Researcher: The target is a bacterial hemerythrin-like domain-containing protein.

Target sequence: MSILVEELKQEHITIIETLKKTKELGFSSEEGQNTFRAAKKIFLSHLEKEDAKFYPVLYKAAEKDRNLKENLDIFANDMDKISKKVLDFFDKYSTGGSGIEFAKDFGTLYATVTQRIRREETIIYKKYDALNN

Starting minibinder: SKKEEIEEFLEKLIDFLFDVLFNNMDKFDEEEMDKLDRFMDDLNDKGDTGDFEKLIDILIEFVQKMRDINPELKEDFDEIYEGLKKLRERLKNQ

Folding the sequences together gives this model.
Amino acid sequence: MSILVEELKQEHITIIETLKKTKELGFSSEEGQNTFRAAKKIFLSHLEKEDAKFYPVLYKAAEKDRNLKENLDIFANDMDKISKKVLDFFDKYSTGGSGIEFAKDFGTLYATVTQRIRREETIIYKKYDALNN
Amino acid sequence: SKKEEIEEFLEKLIDFLFDVLFNNMDKFDEEEMDKLDRFMDDLNDKGDTGDFEKLIDILIEFVQKMRDINPELKEDFDEIYEGLKKLRERLKNQ
């Protein structure tokens, strides 16, 4: 496993643990909000690292592999849609949240992030490691 | 009030449902994860907090589908299902 994929996987663990901690601390508490803001920063930094260091390697390999290019385009587009949902959640609840709408939105956020991580680690991160071996 | 009691109970059921799901995500196969995705899309599109009946219907349908798939979670999903049915009946009697 490459150093980059190791770092990205560790960031996935940190994102999930930080979201869990936010819920445990109480989302409207000061400590909960601090943890939530940290989760947003980690998520944004993670996306920037993927865009700057991860995807360019795969797209370069795809220049002469049409099937890889098509699959990568579909996967990257799906990930962009998921990322937008996650960022919209962070913006919506940047000053706190409670009640039915929050319970629904936080549950869907957590599931969405978990699914994104699972698809990245089982599909596209493995393709990256295959190229760098 | 009665409406506030319904809202508080529904919020607790939603929290419980997601706690059950989150603590057991590793036990779901790919088809079950696809169902969870569709549930999330339905919740986002149709689960307006101002329409509790719609939200309850979506939750009931999801829990019904899930409680037979994983025997380890059946008791938890049954409890959620019965709570949702009681809430739906309270709304009809309003």

Modeller: All structures and binding effects here are computed predictions, so experiments might show something different.

Researcher: Should I worry that M33Q+E72D in the binder might harm binding?

Modeller: No, predicted binding is about the same, so the starting design remains the baseline. In helix 2, the binder's Met33 grazes target Gln115 and Arg118, while Gln33 rests against Gln115. Binder position 72, in helix 4, makes no lasting target contact with either side chain.

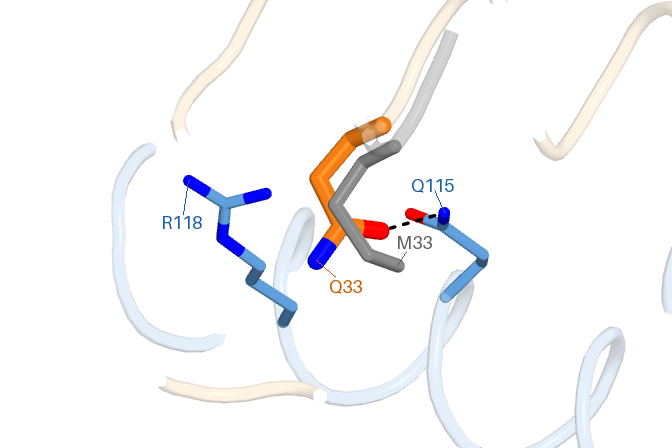
M33Q is shown with the old side chain gray, the new one orange, and target Gln115 and Arg118 blue. Here and below, any dashes link polar atoms that lie close in one sampled model; a bond that most other predictions lack is treated as absent in the text.

Researcher: Does L10Y+D19E strengthen binding?

Modeller: No, predicted binding gets far weaker, and the baseline stays. In helix 1, binder Leu10 lies against target Ile100, and binder Asp19 forms a salt bridge with target Lys23. The variant cannot be placed reliably, so its contacts are unknown. A bulky tyrosine may crowd Ile100, but either substitution could be responsible.

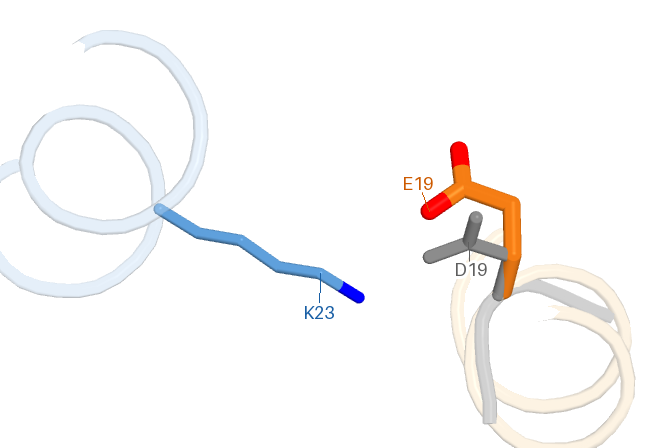
D19E is overlaid on the baseline's pose beside target Lys23.

Researcher: If the binder carried D37A, would binding get stronger?

Modeller: No, it is expected to stay about the same, so Asp37 remains. This helix 2 residue hydrogen-bonds to target Gln115. Alanine simply touches that glutamine, and binder Met33 also settles against it, suggesting that the hydrogen bond is dispensable.

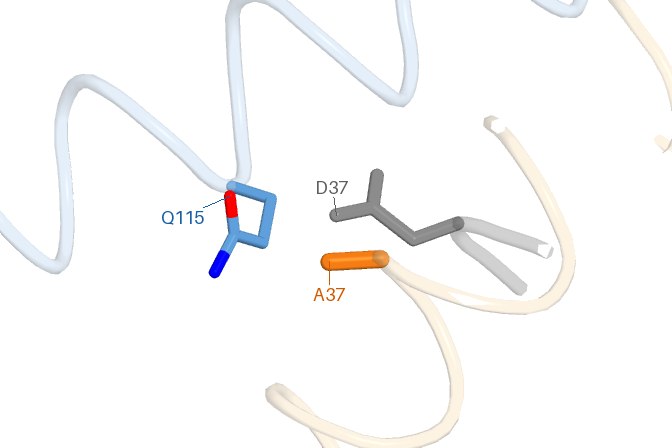
D37A is shown beside target Gln115.

Researcher: Suppose D19R+D37N were introduced. What would happen?

Modeller: Binding is predicted to weaken, so neither is kept. Binder Asn37 preserves the hydrogen bond to target Gln115, but binder Arg19 loses the salt bridge to target Lys23 and finds no steady partner. Placing a positive charge near that lysine is a plausible cause.

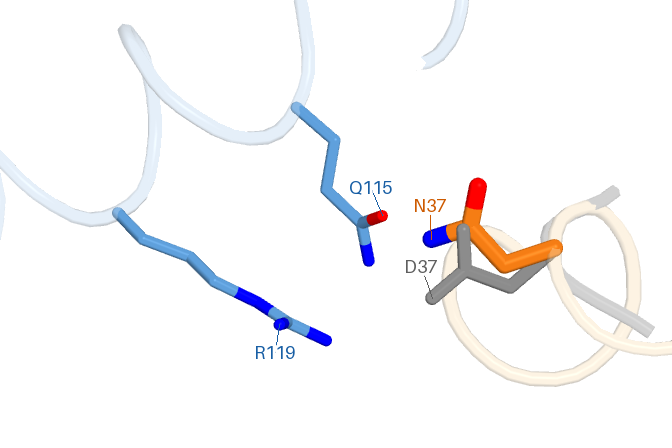
D37N is shown with target Gln115 and Arg119.

Researcher: Should I worry about D26E+T49V harming binding?

Modeller: No, the pair is predicted to enhance it and becomes the baseline. In a binder loop, Thr49 touches target Ile100 and Glu101, and Val49 adds target Lys104. Swapping a hydroxyl for a methyl may suit the isoleucine and the lysine's hydrocarbon stem. Binder Glu26 only brushes target Arg118, where Asp26 has no stable contact, though it could contribute too.

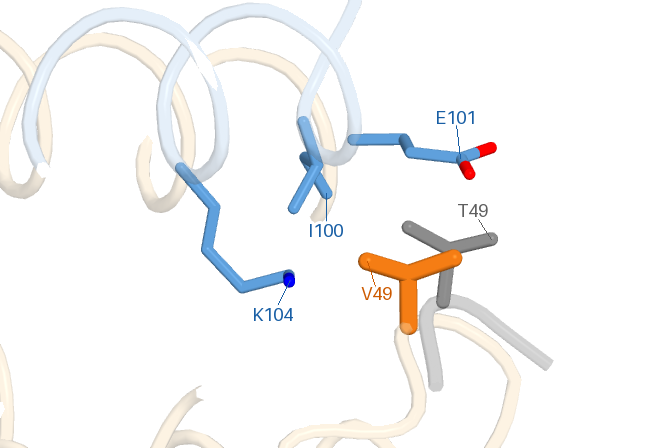
T49V is shown with target Ile100, Glu101 and Lys104.

Researcher: Does F22M strengthen binding?

Modeller: Yes, modelled binding strengthens, and Met22 joins the baseline. In helix 1, binder Phe22 leans on target Tyr110. Methionine reaches target Lys20, Lys23, Phe106 and Tyr110, with backbone hydrogen bonds involving Lys20 and Tyr110. Its flexible chain probably fits where a rigid ring cannot. Elsewhere, binder Glu30 gains a salt bridge to target Arg118, while binder Met25 trades its backbone hydrogen bond to Arg118 for contact with Tyr110.

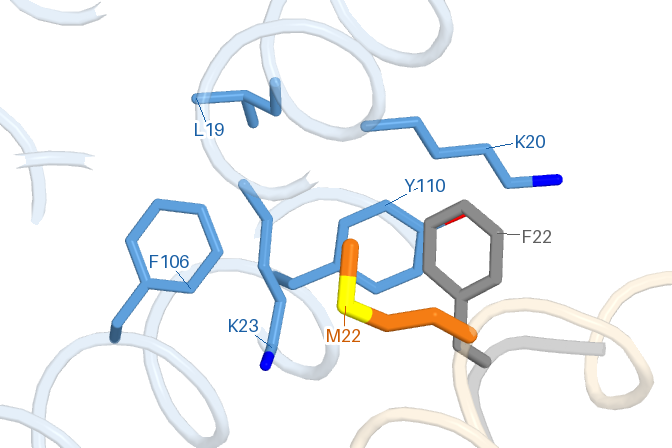
F22M is shown among target Leu19, Lys20, Lys23, Phe106 and Tyr110.

Researcher: If the binder carried E30K+F52Q, would it bind more strongly?

Modeller: No, predicted binding weakens instead, and both are dropped. Binder Lys30, in helix 2, replaces the salt bridge to target Arg118 with a glancing contact between like charges. In helix 3, binder Gln52 loses the phenylalanine's contact with target Ile100. Binder Met22, Leu43 and Val49 also lose some packing. Either substitution could account for the decline.

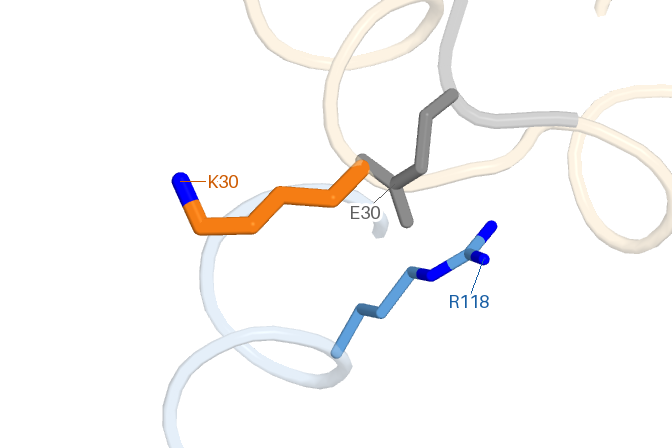
E30K is shown beside target Arg118.

Researcher: Suppose the binder had D19Q+E26D. How would binding respond?

Modeller: Little change is predicted, so the baseline stands. Binder position 26 has no persistent contact either way. Binder Gln19 gives up the salt bridge and only skims target Lys23. That bridge therefore seems optional, and the earlier Arg19 variant may suffer more from repulsion than from losing it.

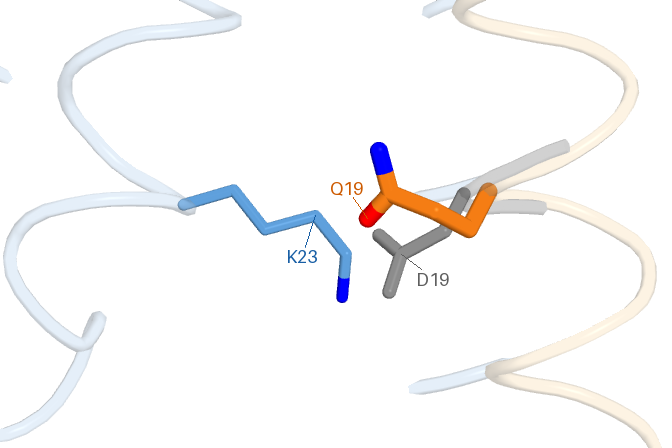
D19Q is shown beside target Lys23.

Researcher: Is there reason to worry that E8K might harm binding?

Modeller: No, it seems to leave computed binding alone, and it is not carried forward. Neither glutamate nor lysine at this helix 1 position engages the target, which probably explains why reversing the charge is tolerated.

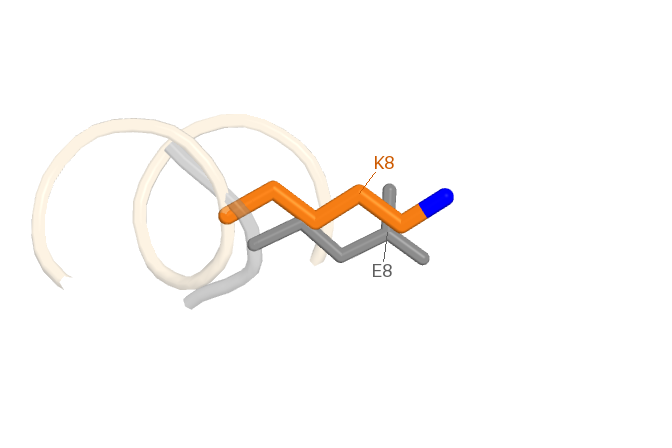
E8K is shown with no target residue close enough to draw.

Researcher: Does E11F+M33F strengthen binding?

Modeller: No, it is predicted to get much weaker, so the baseline holds. Binder Glu11, in helix 1, hydrogen-bonds to the backbone of target Gly99. Phe11 still touches target Gly99 and Ile100 and adds Ala103, but its ring cannot make that bond. Binder Phe33 adds target Thr114 to the methionine's contacts with Gln115 and Arg118. Meanwhile, binder Leu43 and Val49 lose target Thr108 and Lys104, respectively. The missing bond, or bulky rings disturbing the fit, may outweigh the added contacts.

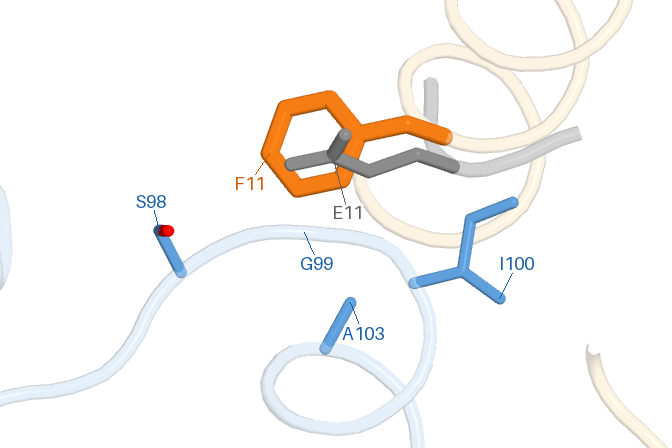
E11F is shown with target Ser98, Gly99, Ile100 and Ala103.

Researcher: If the binder carried F18I+F28L, would binding get stronger?

Modeller: No, it is expected to weaken sharply, and neither is kept. Binder Phe18, in helix 1, covers target Gly107 and Thr108, whereas Ile18 meets Lys23, Ala103 and Gly107. In the binder's loop, Leu28 makes a backbone hydrogen bond to target Arg118, which Phe28 only grazes. Binder Asn44 gains a hydrogen bond to Thr108, but binder Glu7 and Glu11 lose target Ile100, and binder Leu43 loses target Lys104. A flat ring may suit the surface that glycine leaves exposed, though this pair does not isolate that effect.

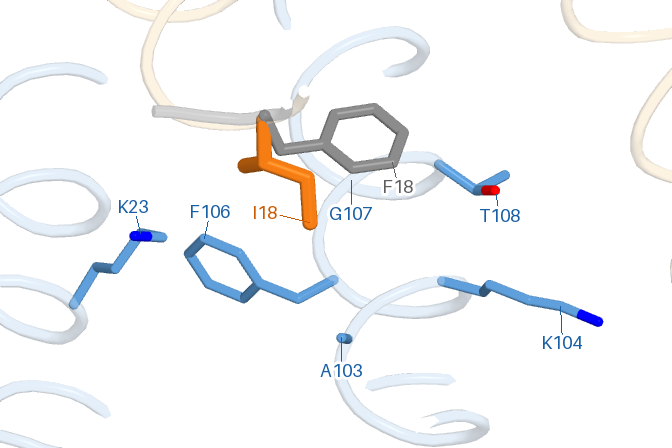
F18I is shown with target Lys23, Ala103, Gly107, Thr108 and their neighbours.

Researcher: Suppose I14Q+M22A were introduced. What would happen to binding?

Modeller: It is predicted to weaken greatly, leaving the baseline unchanged. Binder Ile14, in helix 1, sits on target Ala103, and binder Met22 nestles around target Phe106 and Tyr110. No dependable bound arrangement emerges for the variant. Making one side chain polar and shortening the other plausibly removes important hydrophobic packing.

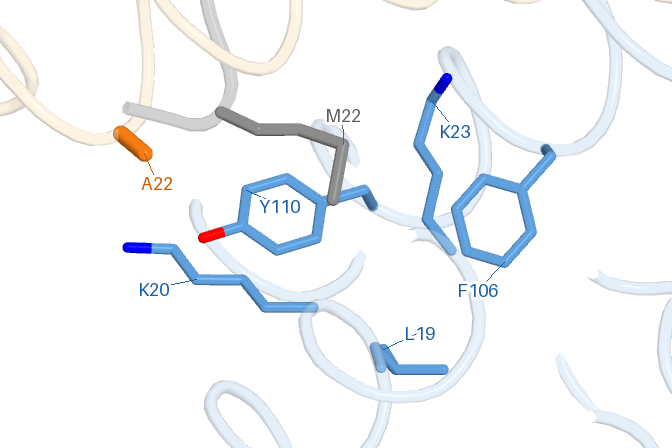
M22A is overlaid on the baseline's pose among target Leu19, Lys20, Lys23, Phe106 and Tyr110.

Researcher: Should I worry that M33S+M40V might harm binding?

Modeller: No, predicted binding improves, and this variant becomes the baseline. Where binder Met33 rests against target Gln115 and Arg118, Ser33 makes a backbone hydrogen bond with Gln115 and a hydrogen bond to Arg118. Also in helix 2, binder Val40 keeps the methionine's contact with target Thr108 but loses Ala111. Binder Met25 and Leu36 now reach Gln115, although binder Glu30 loses its salt bridge. Smaller side chains may let the helix settle closer, but the credit belongs to the pair.

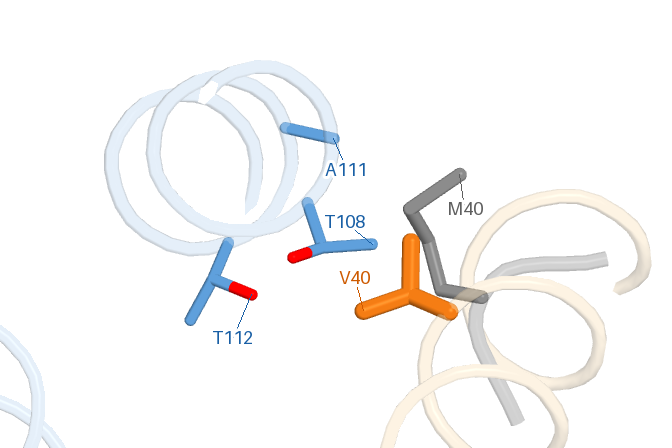
M40V is shown with target Thr108, Ala111 and Thr112.

Researcher: Does D15N strengthen binding?

Modeller: No, modelled binding stays about the same, so the binder keeps Asp15. Both side chains at this helix 1 position only brush target Lys23 and Ala103, so the charge seems to matter little.

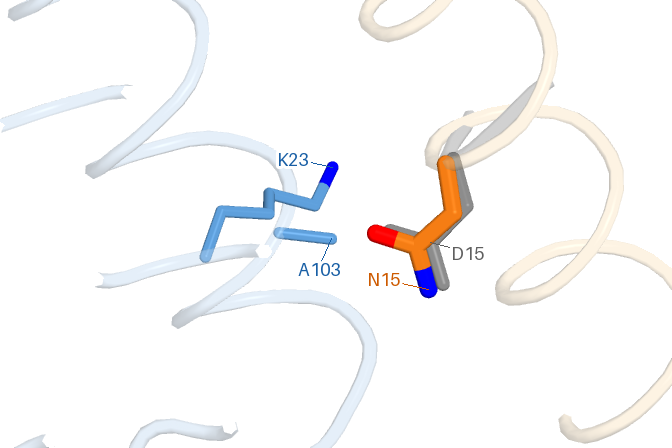
D15N is shown with target Lys23 and Ala103.

Researcher: If the binder carried E11D+L43N, would it bind more tightly?

Modeller: No, predicted binding is far weaker, and both are discarded. In the baseline, binder Glu11 bonds to the backbone of target Gly99, and binder Leu43, in helix 2, lies against target Lys104 and Thr108. The variant's placement is too uncertain to assign contacts. Aspartate may be too short for that bond, and asparagine too polar to replace leucine.

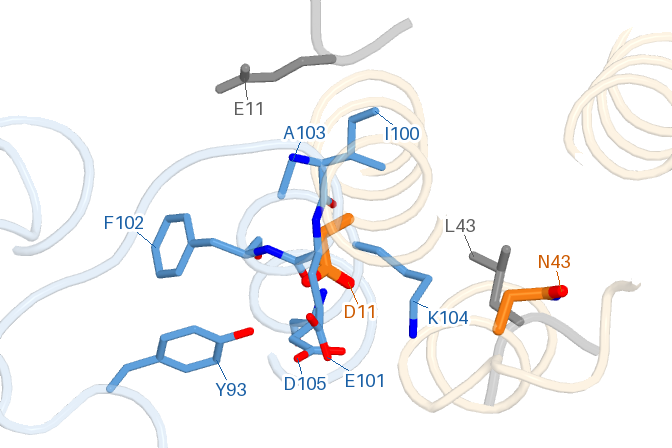
E11D+L43N is overlaid on the baseline's pose near target Tyr93 and Ile100 through Asp105.

Researcher: Suppose D15E were introduced. What would binding do?

Modeller: The prediction is for little change, so Asp15 stays. Binder Glu15 grazes target Ala103 and loses the aspartate's faint contact with target Lys23. Its extra length appears to find nothing useful.

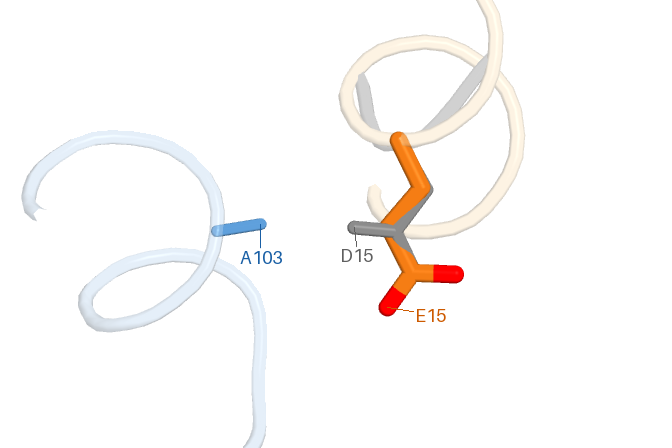
D15E is shown beside target Ala103.

Researcher: Which design comes out best overall?

Modeller: The one carrying D26E+T49V, F22M and M33S+M40V. It is predicted to bind far better than the start, with a confidently modelled interface.

Final sequence: SKKEEIEEFLEKLIDFLFDVLMNNMEKFDEEESDKLDRFVDDLNDKGDVGDFEKLIDILIEFVQKMRDINPELKEDFDEIYEGLKKLRERLKNQ

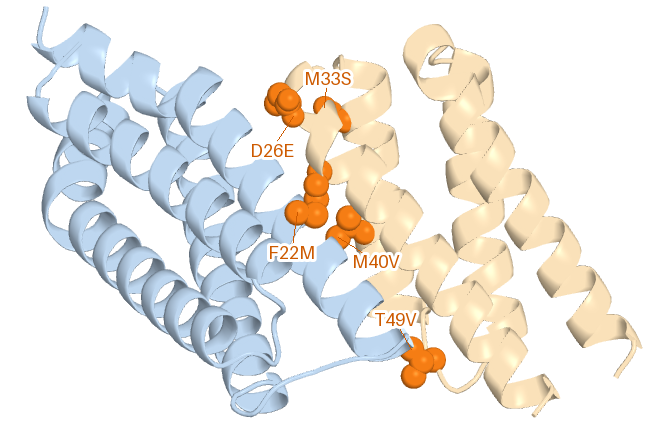
The final complex is shown with the target pale blue, the binder pale orange, and side chains that differ from the start as orange spheres.

Researcher: What does this target want from a binder?

Modeller: The predictions favor closely fitted hydrophobic side chains. Binder Leu10, Val49 and Phe52 gather around target Ile100, binder Ile14 and Phe18 cover target Ala103 and Gly107, and binder Leu43 spans target Lys104 and Thr108. The clearest individual preference is flexible methionine over phenylalanine at binder position 22, beside target Phe106 and Tyr110.

They also favor a glutamate at binder position 11 that reaches the backbone of target Gly99, and small, polar Ser33 paired with compact Val40 in the binder. Ser33 joins binder Met25, Phe28, Leu36 and Asp37 in engaging the patch around target Gln115 and Arg118. Binder positions 8, 15, 37 and 72 tolerate at least some change.

The predictions argue against positive charges facing target Lys23 or Arg118, aromatic bulk at binder positions 10, 11 and 33, and shrinking or making polar the side chains at 14, 18, 22, 43 and 52. Those warnings come from paired substitutions, so each position's share remains an inference.